Designing a minibinder for an MmcQ/YjbR family protein

The target is an MmcQ/YjbR family DNA-binding protein from Coprobacter.

Target sequence: MTVEDLRDYCLSLPGVTEKMPWIGRKVYSGGLCFYICGKWFCFCDVDNFDFINIKLPSEMGEELRSEYDAVRPGWHMNKKYWNSIYPGRDLSDVRIKELIRISYDTVVASLPLKDRTGLMPQEST

Starting binder sequence: MTKEEVLRIVEERLPKEAAAQVREALEYFGLELFAMILAKELFEEYNIEPPKSIQQLLEELKKEEQ

Co-folded model of the target and the binder:
């Protein structure tokens, strides 16, 4: 999985935007963040792309960390919810994308209902 | 010193856009070295001396990284 593969997948999800909030700063200027309704669901460092960071339900994160070497507690992030996922280990890129989608859904589920309006097509009634 | 106390100081002393950068770092990284380095850089950019409590916290976090 490359940074471009990650970007392509994240941006394919409804309502996702990307930003490098600290570009030009001394530290983490390569931080690339993917947002849904103003909240991160995925974060990486394009200058050191060894892992990606995603938000999972705490019990799911604990189970994955016990099962997979590719899943570690979020580096420098709230370790209850955030996990670092290392491509090229014991998780396929397909499985990693499934986990990224779960992160997106987790963040969306935490939003007030009014903030989800752009994610719910009106055609379905 | 807590994340909320740091954020209050940052939002009181810095322009809204600069404070938002620190708020974002604190929200996701917590009260760790990156957020405090960023805060110090922004205070310097706007020619504002960081409060002593902020300076002390940054020095404590630097020691923990060693």
């Amino acid at each position: 999985m490359t940074v471009e593969d990650l970007r392509d997948y994240c941006l394919s999800l409804p309502g996702v935007t990307e930003k490098m909030p600290w570009i030009g700063r001394k530290v983490y200027s390569g931080g690339l963040c993917f947002y849904i309704c103003g909240k991160w669901f995925c974060f990486c460092d394009v200058d050191n792309f060894d892992f990606i960071n995603i938000k999972l339900p705490s019990e799911m994160g604990e189970e994955l960390r016990s099962e997979y070497d590719a899943v570690r507690p979020g580096w420098h992030m709230n370790k209850k919810y955030w996990n670092s996922i290392y491509p090229g280990r014991d998780l396929s890129d397909v499985r990693i994308k499934e986990l990224i989608r779960i992160s997106y859904d987790t963040v969306v589920a935490s939003l007030p209902l009014k903030d989800r309006t752009g994610l719910m097509p009106q055609e379905s009634t | 010193m807590t994340k909320e106390e740091v954020l209050r100081i940052v939002e009181e002393r810095l322009p809204k856009e600069a404070a938002a950068q620190v708020r974002e770092a604190l929200e996701y990284f917590g009260l760790e070295l990156f957020a405090m380095i960023l805060a110090k850089e922004l205070f310097e950019e706007y020619n504002i001396e960081p409060p002593k409590s902020i300076q002390q916290l940054l020095e404590e976090l630097k020691k923990e990284e060693q």

Nothing here has been measured in a laboratory: all structures and effects on binding are computed predictions.

1. What happens when the binder takes tryptophan in place of Glu24 and valine in place of Tyr28? The result is a large predicted loss. Glu24 had hydrogen-bonded to target Tyr35 and Trp40, while the binder's Tyr28 had bonded to the Trp40 backbone and rested against target Met77 and Trp82. Neither replacement is likely to reproduce those bonds, and the variant cannot be placed reliably. The starting design remains the template, on which the next round builds.

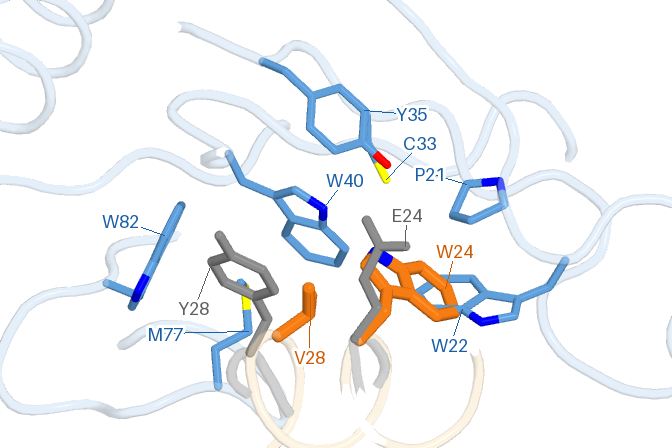
Tryptophan in place of Glu24 and valine in place of binder Tyr28, overlaid on the template's pose near target Tyr35 and Trp40, with old side chains gray, new ones orange and target residues blue. Throughout, dashed lines are the polar contacts of just the one model drawn; the description keeps to bonds found in a majority of the models.

2. How does the binder fare with serine in place of Glu32, phenylalanine in place of Leu38 and tyrosine in place of Leu42? The modelled interaction gets weaker. Glu32 had hydrogen-bonded to target His76, both leucines had touched target Arg25, and Leu38 had also met target Trp22. Two aromatic rings may crowd this area, though the variant's position is uncertain. The template stays.

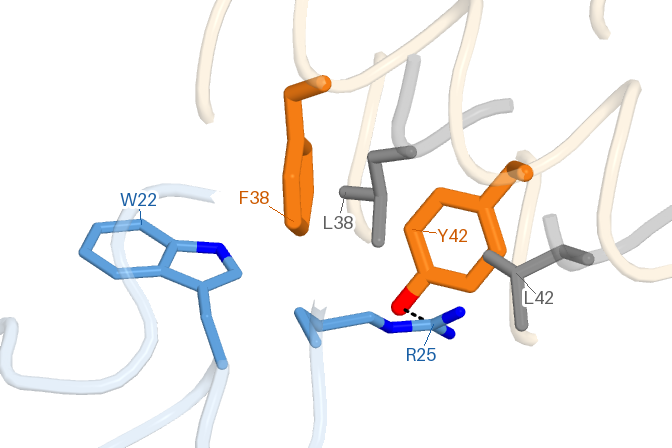
Phenylalanine in place of Leu38 and tyrosine in place of Leu42, with target Trp22 and Arg25.

3. What comes of glycine in place of Glu32 and leucine in place of Phe34? Predicted binding is essentially unchanged. Glycine gives up the hydrogen bond to target His76. Leu34 keeps the phenylalanine's contact with target Val27 but trades the target's Trp22 and Tyr28 for Trp75 and His76. The new packing may offset what is lost, and neither substitution is kept this round.

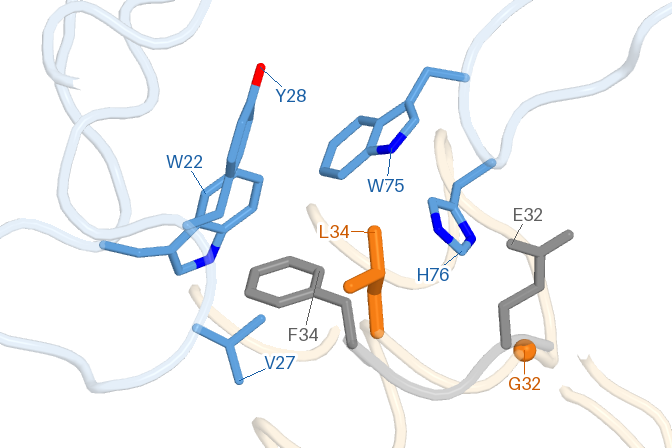
Leucine in place of Phe34 and glycine in place of Glu32, with target Trp22, Val27, Trp75 and His76.

4. What is the effect of tryptophan in place of Glu24 with threonine in place of Glu32? The pair is predicted to destabilize the complex severely and is dropped. It removes the carboxylates that bonded to target Tyr35, Trp40 and His76, and no dependable binding position emerges. Since round 3 lost the His76 bond without net harm, position 24 is the likelier cause.

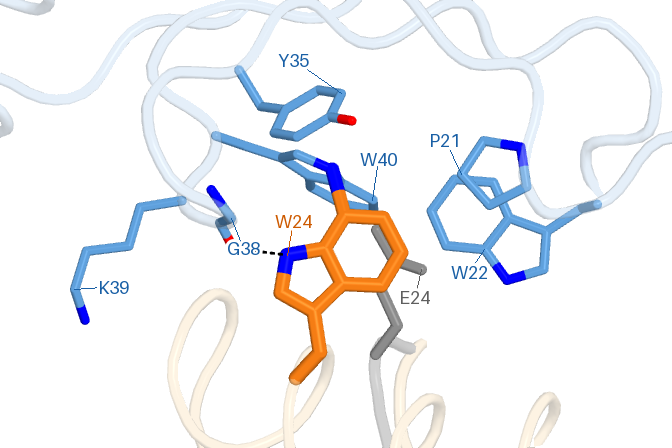
Tryptophan in place of Glu24, near target Pro21, Trp22, Tyr35 and Trp40.

5. What follows from arginine in place of both Glu24 and Glu32, plus methionine in place of Glu45? The modelled interaction gets much weaker, so the template stands. Arginine cannot accept the hydrogen bonds that Glu24 received from target Tyr35 and Trp40, and methionine cannot replace Glu45's salt bridge to target Arg25. Either loss could matter, but the variant's own contacts are unresolved.

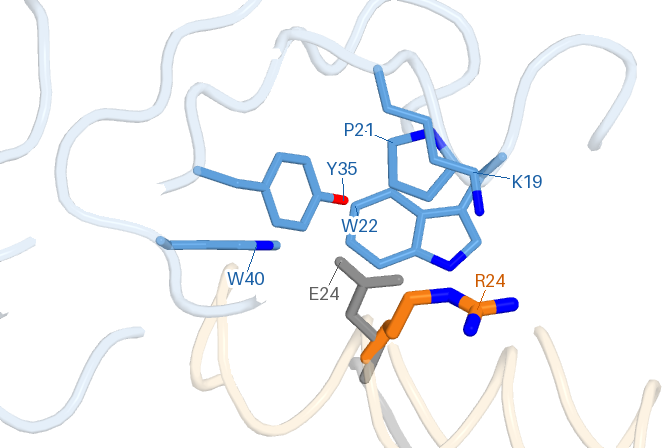
Arginine in place of Glu24, overlaid on the template's pose near target Lys19, Tyr35 and Trp40.

6. How do proline in place of Glu41 and alanine in place of Glu45 affect the complex? They bring a large predicted loss and are discarded. Both glutamates had formed salt bridges with target Arg25, and Glu41 had also bonded to the backbone of target Lys26. Proline may additionally distort the binder's third helix, although there is no trustworthy model of the complex to confirm this.

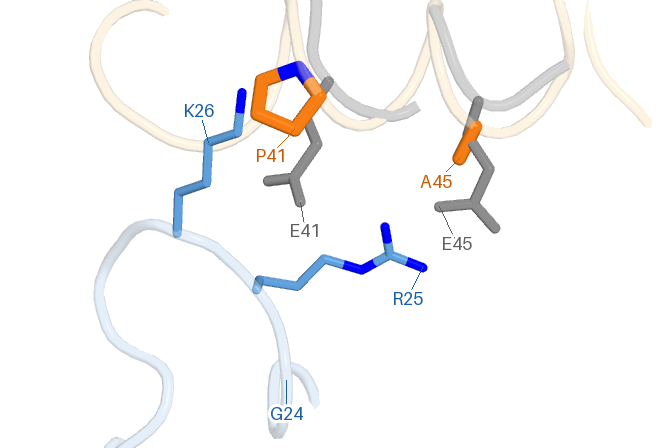
Proline in place of Glu41 and alanine in place of Glu45, overlaid on the template's pose beside target Arg25 and Lys26.

7. What if glycine in place of Glu32 and leucine in place of Phe34 are joined by isoleucine in place of Leu42? This is a predicted gain, and all three enter the template. Only Ile42 distinguishes this variant from round 3, so it makes the difference in this setting, yet it touches target Arg25 just as leucine did. Its branched shape may act by shifting the helix: the bond to the target's Lys26 backbone passes from Glu41 to Glu45. Elsewhere, Gln21 gains a bond to the backbone of target Pro21, Gly32 makes no lasting contact, and Leu34 rests on target His76.

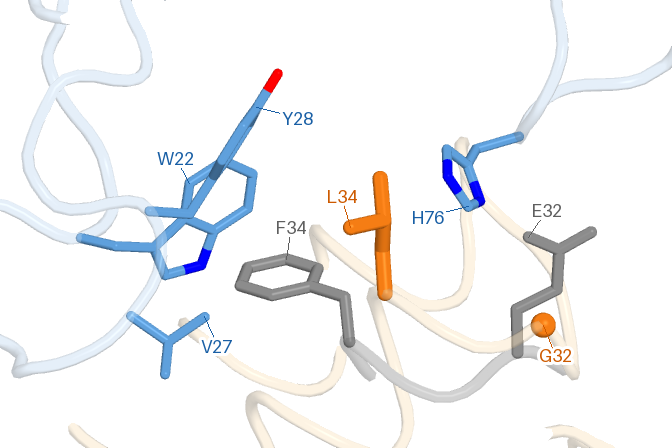
Leucine in place of Phe34 and glycine in place of Glu32, with the target's Trp22, Val27, Tyr28 and His76.

8. Where do leucine in place of Glu24, aspartate in place of Glu27 and threonine in place of Leu34 lead? They lead to a large predicted loss, with no settled fit, and the template holds. Leucine cannot hydrogen-bond to target Tyr35 and Trp40. Aspartate may be too short for Glu27's salt bridge to target Lys39, and threonine offers target His76 less nonpolar surface than Leu34 did.

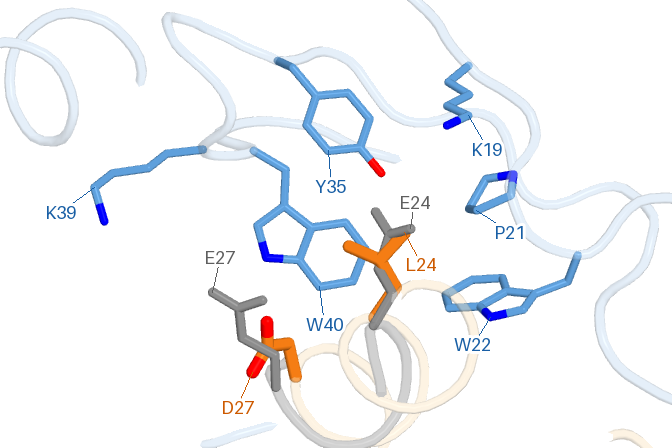
Leucine in place of Glu24 and aspartate in place of Glu27, with target Tyr35, Lys39 and Trp40.

9. What about tyrosine in place of Glu24 and glutamine in place of Tyr46? The modelled interaction becomes far weaker, and both are set aside. Tyr46 had only grazed target Arg25, so suspicion falls on position 24. The variant's placement is unclear, but a bulky neutral ring is probably a poor substitute for the carboxylate between target Tyr35 and Trp40.

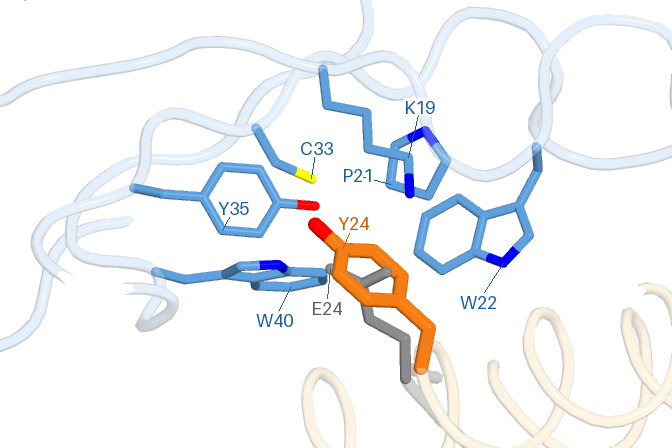
Tyrosine in place of Glu24, overlaid on the template's pose near target Pro21, Tyr35 and Trp40.

10. How does the binder respond to arginine in place of Ala18, leucine in place of Gln21 and valine in place of Glu24? The predicted loss is large, leaving the template as it is. Ala18 had only brushed target Arg25, but Gln21 had hydrogen-bonded to target Pro21 and Arg25, and Glu24 to target Tyr35 and Trp40. Nonpolar side chains cannot make those bonds, which may explain why no convincing complex forms in the model.

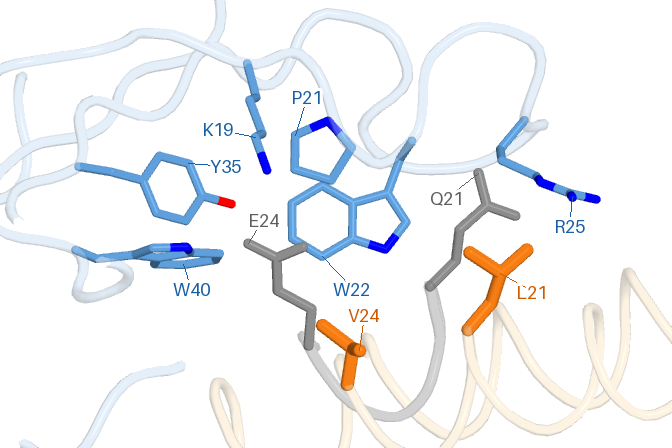
Valine in place of Glu24 and leucine in place of Gln21, with target Pro21, Arg25, Tyr35 and Trp40.

11. What do glutamate in place of Gln21 and lysine in place of Leu33 do? They are predicted to destabilize the complex and are not kept. Glu21 forms a salt bridge with target Arg25 but loses glutamine's bond to target Pro21 and its packing against target Trp22. Lys33 gives up leucine's contact with target His76. The new charge pair apparently does not cover these losses.

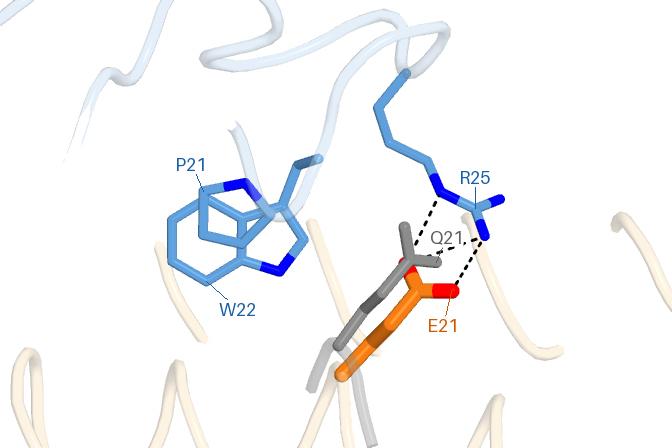
Glutamate in place of Gln21, with target Pro21, Trp22 and Arg25.

12. What results from tyrosine in place of Gln21 and histidine in place of Phe29? The modelled interaction weakens, and the template is retained. Tyr21 lies against target Trp22 and Arg25 without glutamine's bonds to target Pro21 and Arg25. His29 keeps the target's Trp40 and Met77 and reaches Trp82, but loses its Trp22 and Phe43, suggesting that a smaller, more polar ring suits this aromatic patch less well. Glu27's salt bridge to target Lys39 also disappears.

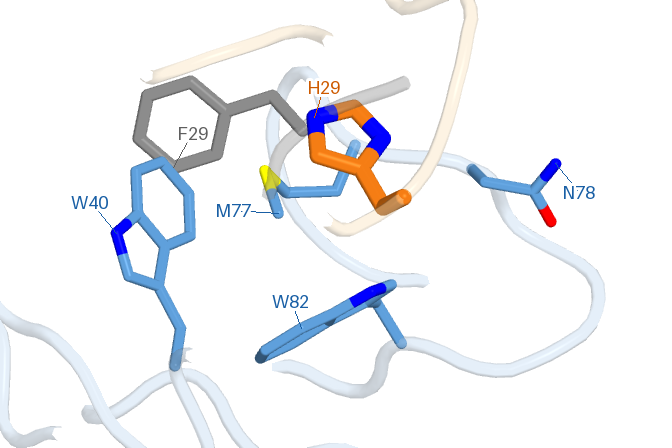
Histidine in place of Phe29, with the earlier binder overlaid on the new pose near target Trp40, Met77 and Trp82.

13. How does glutamate in place of Gln21 fare alongside serine in place of Glu45? Predicted binding stays about level, so the template is unchanged. Glu21 again exchanges the bond to target Pro21 for a salt bridge to target Arg25, this time staying packed against target Trp22. Ser45 hydrogen-bonds to Arg25 where Glu45 had a salt bridge, so one charge pair may simply stand in for another.

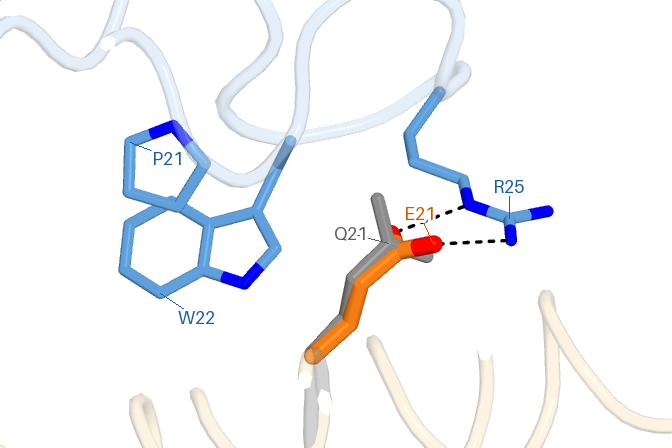
Glutamate in place of Gln21, beside the target's Pro21, Trp22 and Arg25.

14. What happens with valine in place of Leu33 and tyrosine in place of Glu41? The result is a large predicted gain, and this variant becomes the template. Where Glu41 touched only target Val27, Tyr41 covers both Lys26 and Val27, plausibly because its ring gives that loop a broader surface. Val33 leaves target His76 and just skims the target's Tyr28, to which the backbone of binder Leu34 now hydrogen-bonds. The two substitutions' contributions cannot be separated.

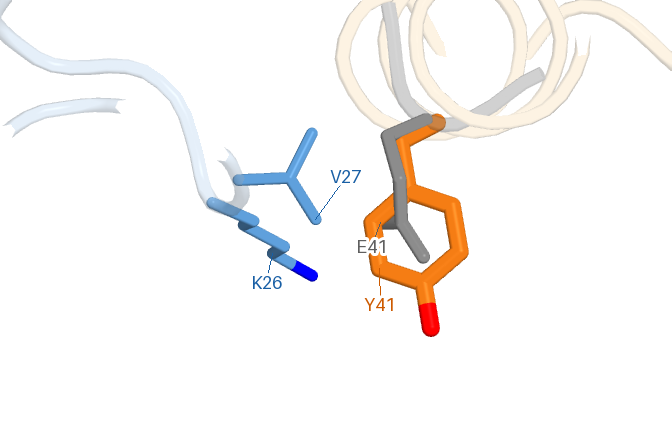
Tyrosine in place of Glu41, with target Lys26 and Val27.

15. What is the effect of valine in place of Leu34 and lysine in place of Ile37? Together they are predicted to stabilize the complex, and both join the template. Val34 keeps leucine's packing against the target's Tyr28, Trp75 and His76, though the backbone bond goes. Lys37 lies against that same tyrosine, which Ile37 hardly reached. Binder Phe29 adds contacts with target Trp75 and His76, perhaps because the smaller valine leaves it room.

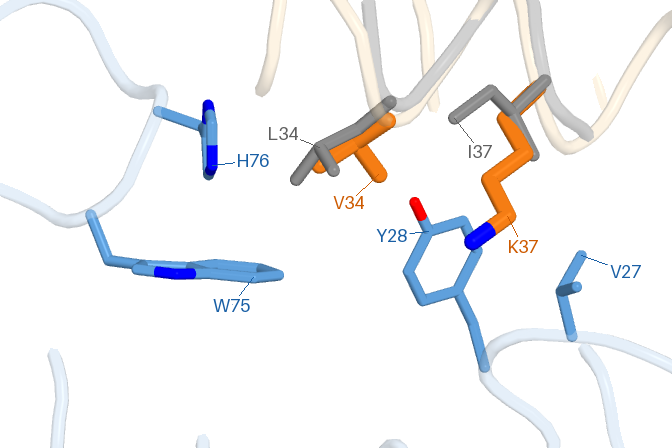
Valine in place of Leu34 and lysine in place of Ile37, with the target's Val27, Tyr28, Trp75 and His76.

16. What comes of glutamate in place of Gln21, phenylalanine in place of Val34 and leucine in place of the binder's Phe43? The modelled interaction gets much weaker, and none is adopted. Gln21 had bonded to target Pro21 and Arg25, while position 43 had no consistent target contact. Phenylalanine fitted at 34 in the starting design but may now crowd target Trp75 and His76. Without a reliable structure, the cause stays open.

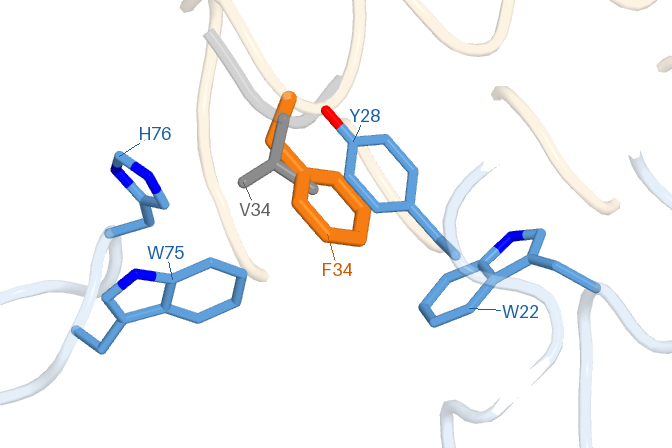
Phenylalanine in place of Val34, with the target's Trp22, Tyr28, Trp75 and His76.

17. How does the binder fare with proline in place of Glu27 and tryptophan in place of Tyr41? It suffers a large predicted loss, so the template stays. Proline removes the salt bridge to target Lys39 and may bend the binder's second helix, while tryptophan may fit target Lys26 and Val27 less neatly than tyrosine. The variant's position is too uncertain to tell these explanations apart.

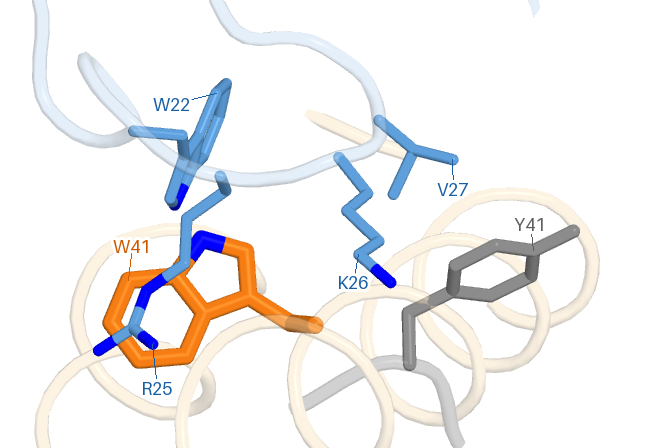
Tryptophan in place of Tyr41, overlaid on the template's pose near target Arg25, Lys26 and Val27.

The best design overall comes from round 15 and represents a large predicted gain over the start. Its new residues are Gly32, Val33, Val34, Lys37, Tyr41 and Ile42.

Final binder sequence: MTKEEVLRIVEERLPKEAAAQVREALEYFGLGVVAMKLAKYIFEEYNIEPPKSIQQLLEELKKEEQ

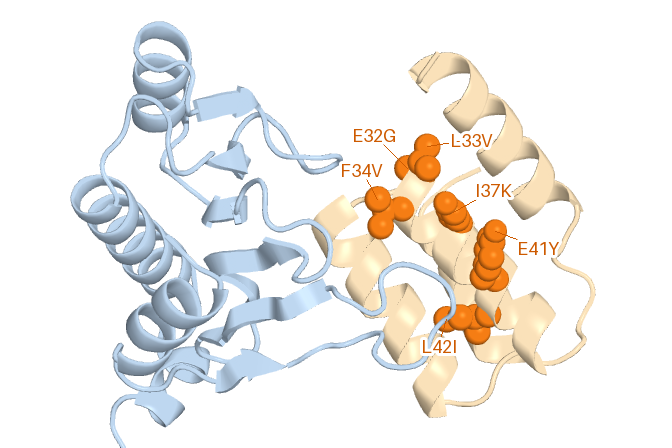
The whole final complex, with the target pale blue, the binder pale orange and side chains that differ from the start as orange spheres.

What does this target want from a binder? On the binder's second helix, the predictions favor polar anchors beside aromatic rings. Glu24 accepts hydrogen bonds from target Tyr35 and Trp40, Gln21 bonds to the target loop from Pro21 to Arg25, and Glu27 pairs with target Lys39. The binder's Tyr28 and Phe29 cover the largely aromatic surface around target Trp40.

On the third helix, the predictions favor compact valines at 33 and 34 after a loop glycine at 32, a long lysine at 37 against the target's Tyr28, leucine at 38 against target Trp22, and tyrosine at 41 over target Lys26 and Val27. Target Arg25 is met by isoleucine at 42 and an acidic partner such as Glu45. Among the adopted substitutions, only Ile42 has its effect isolated; the others are supported as combinations.

The predictions argue most consistently against replacing Glu24: every variant that does so shows a large predicted loss, although each carries other substitutions too. With the same caveat, they disfavor proline within either contact helix, histidine at 29, and aromatic rings at 38 and 42 together.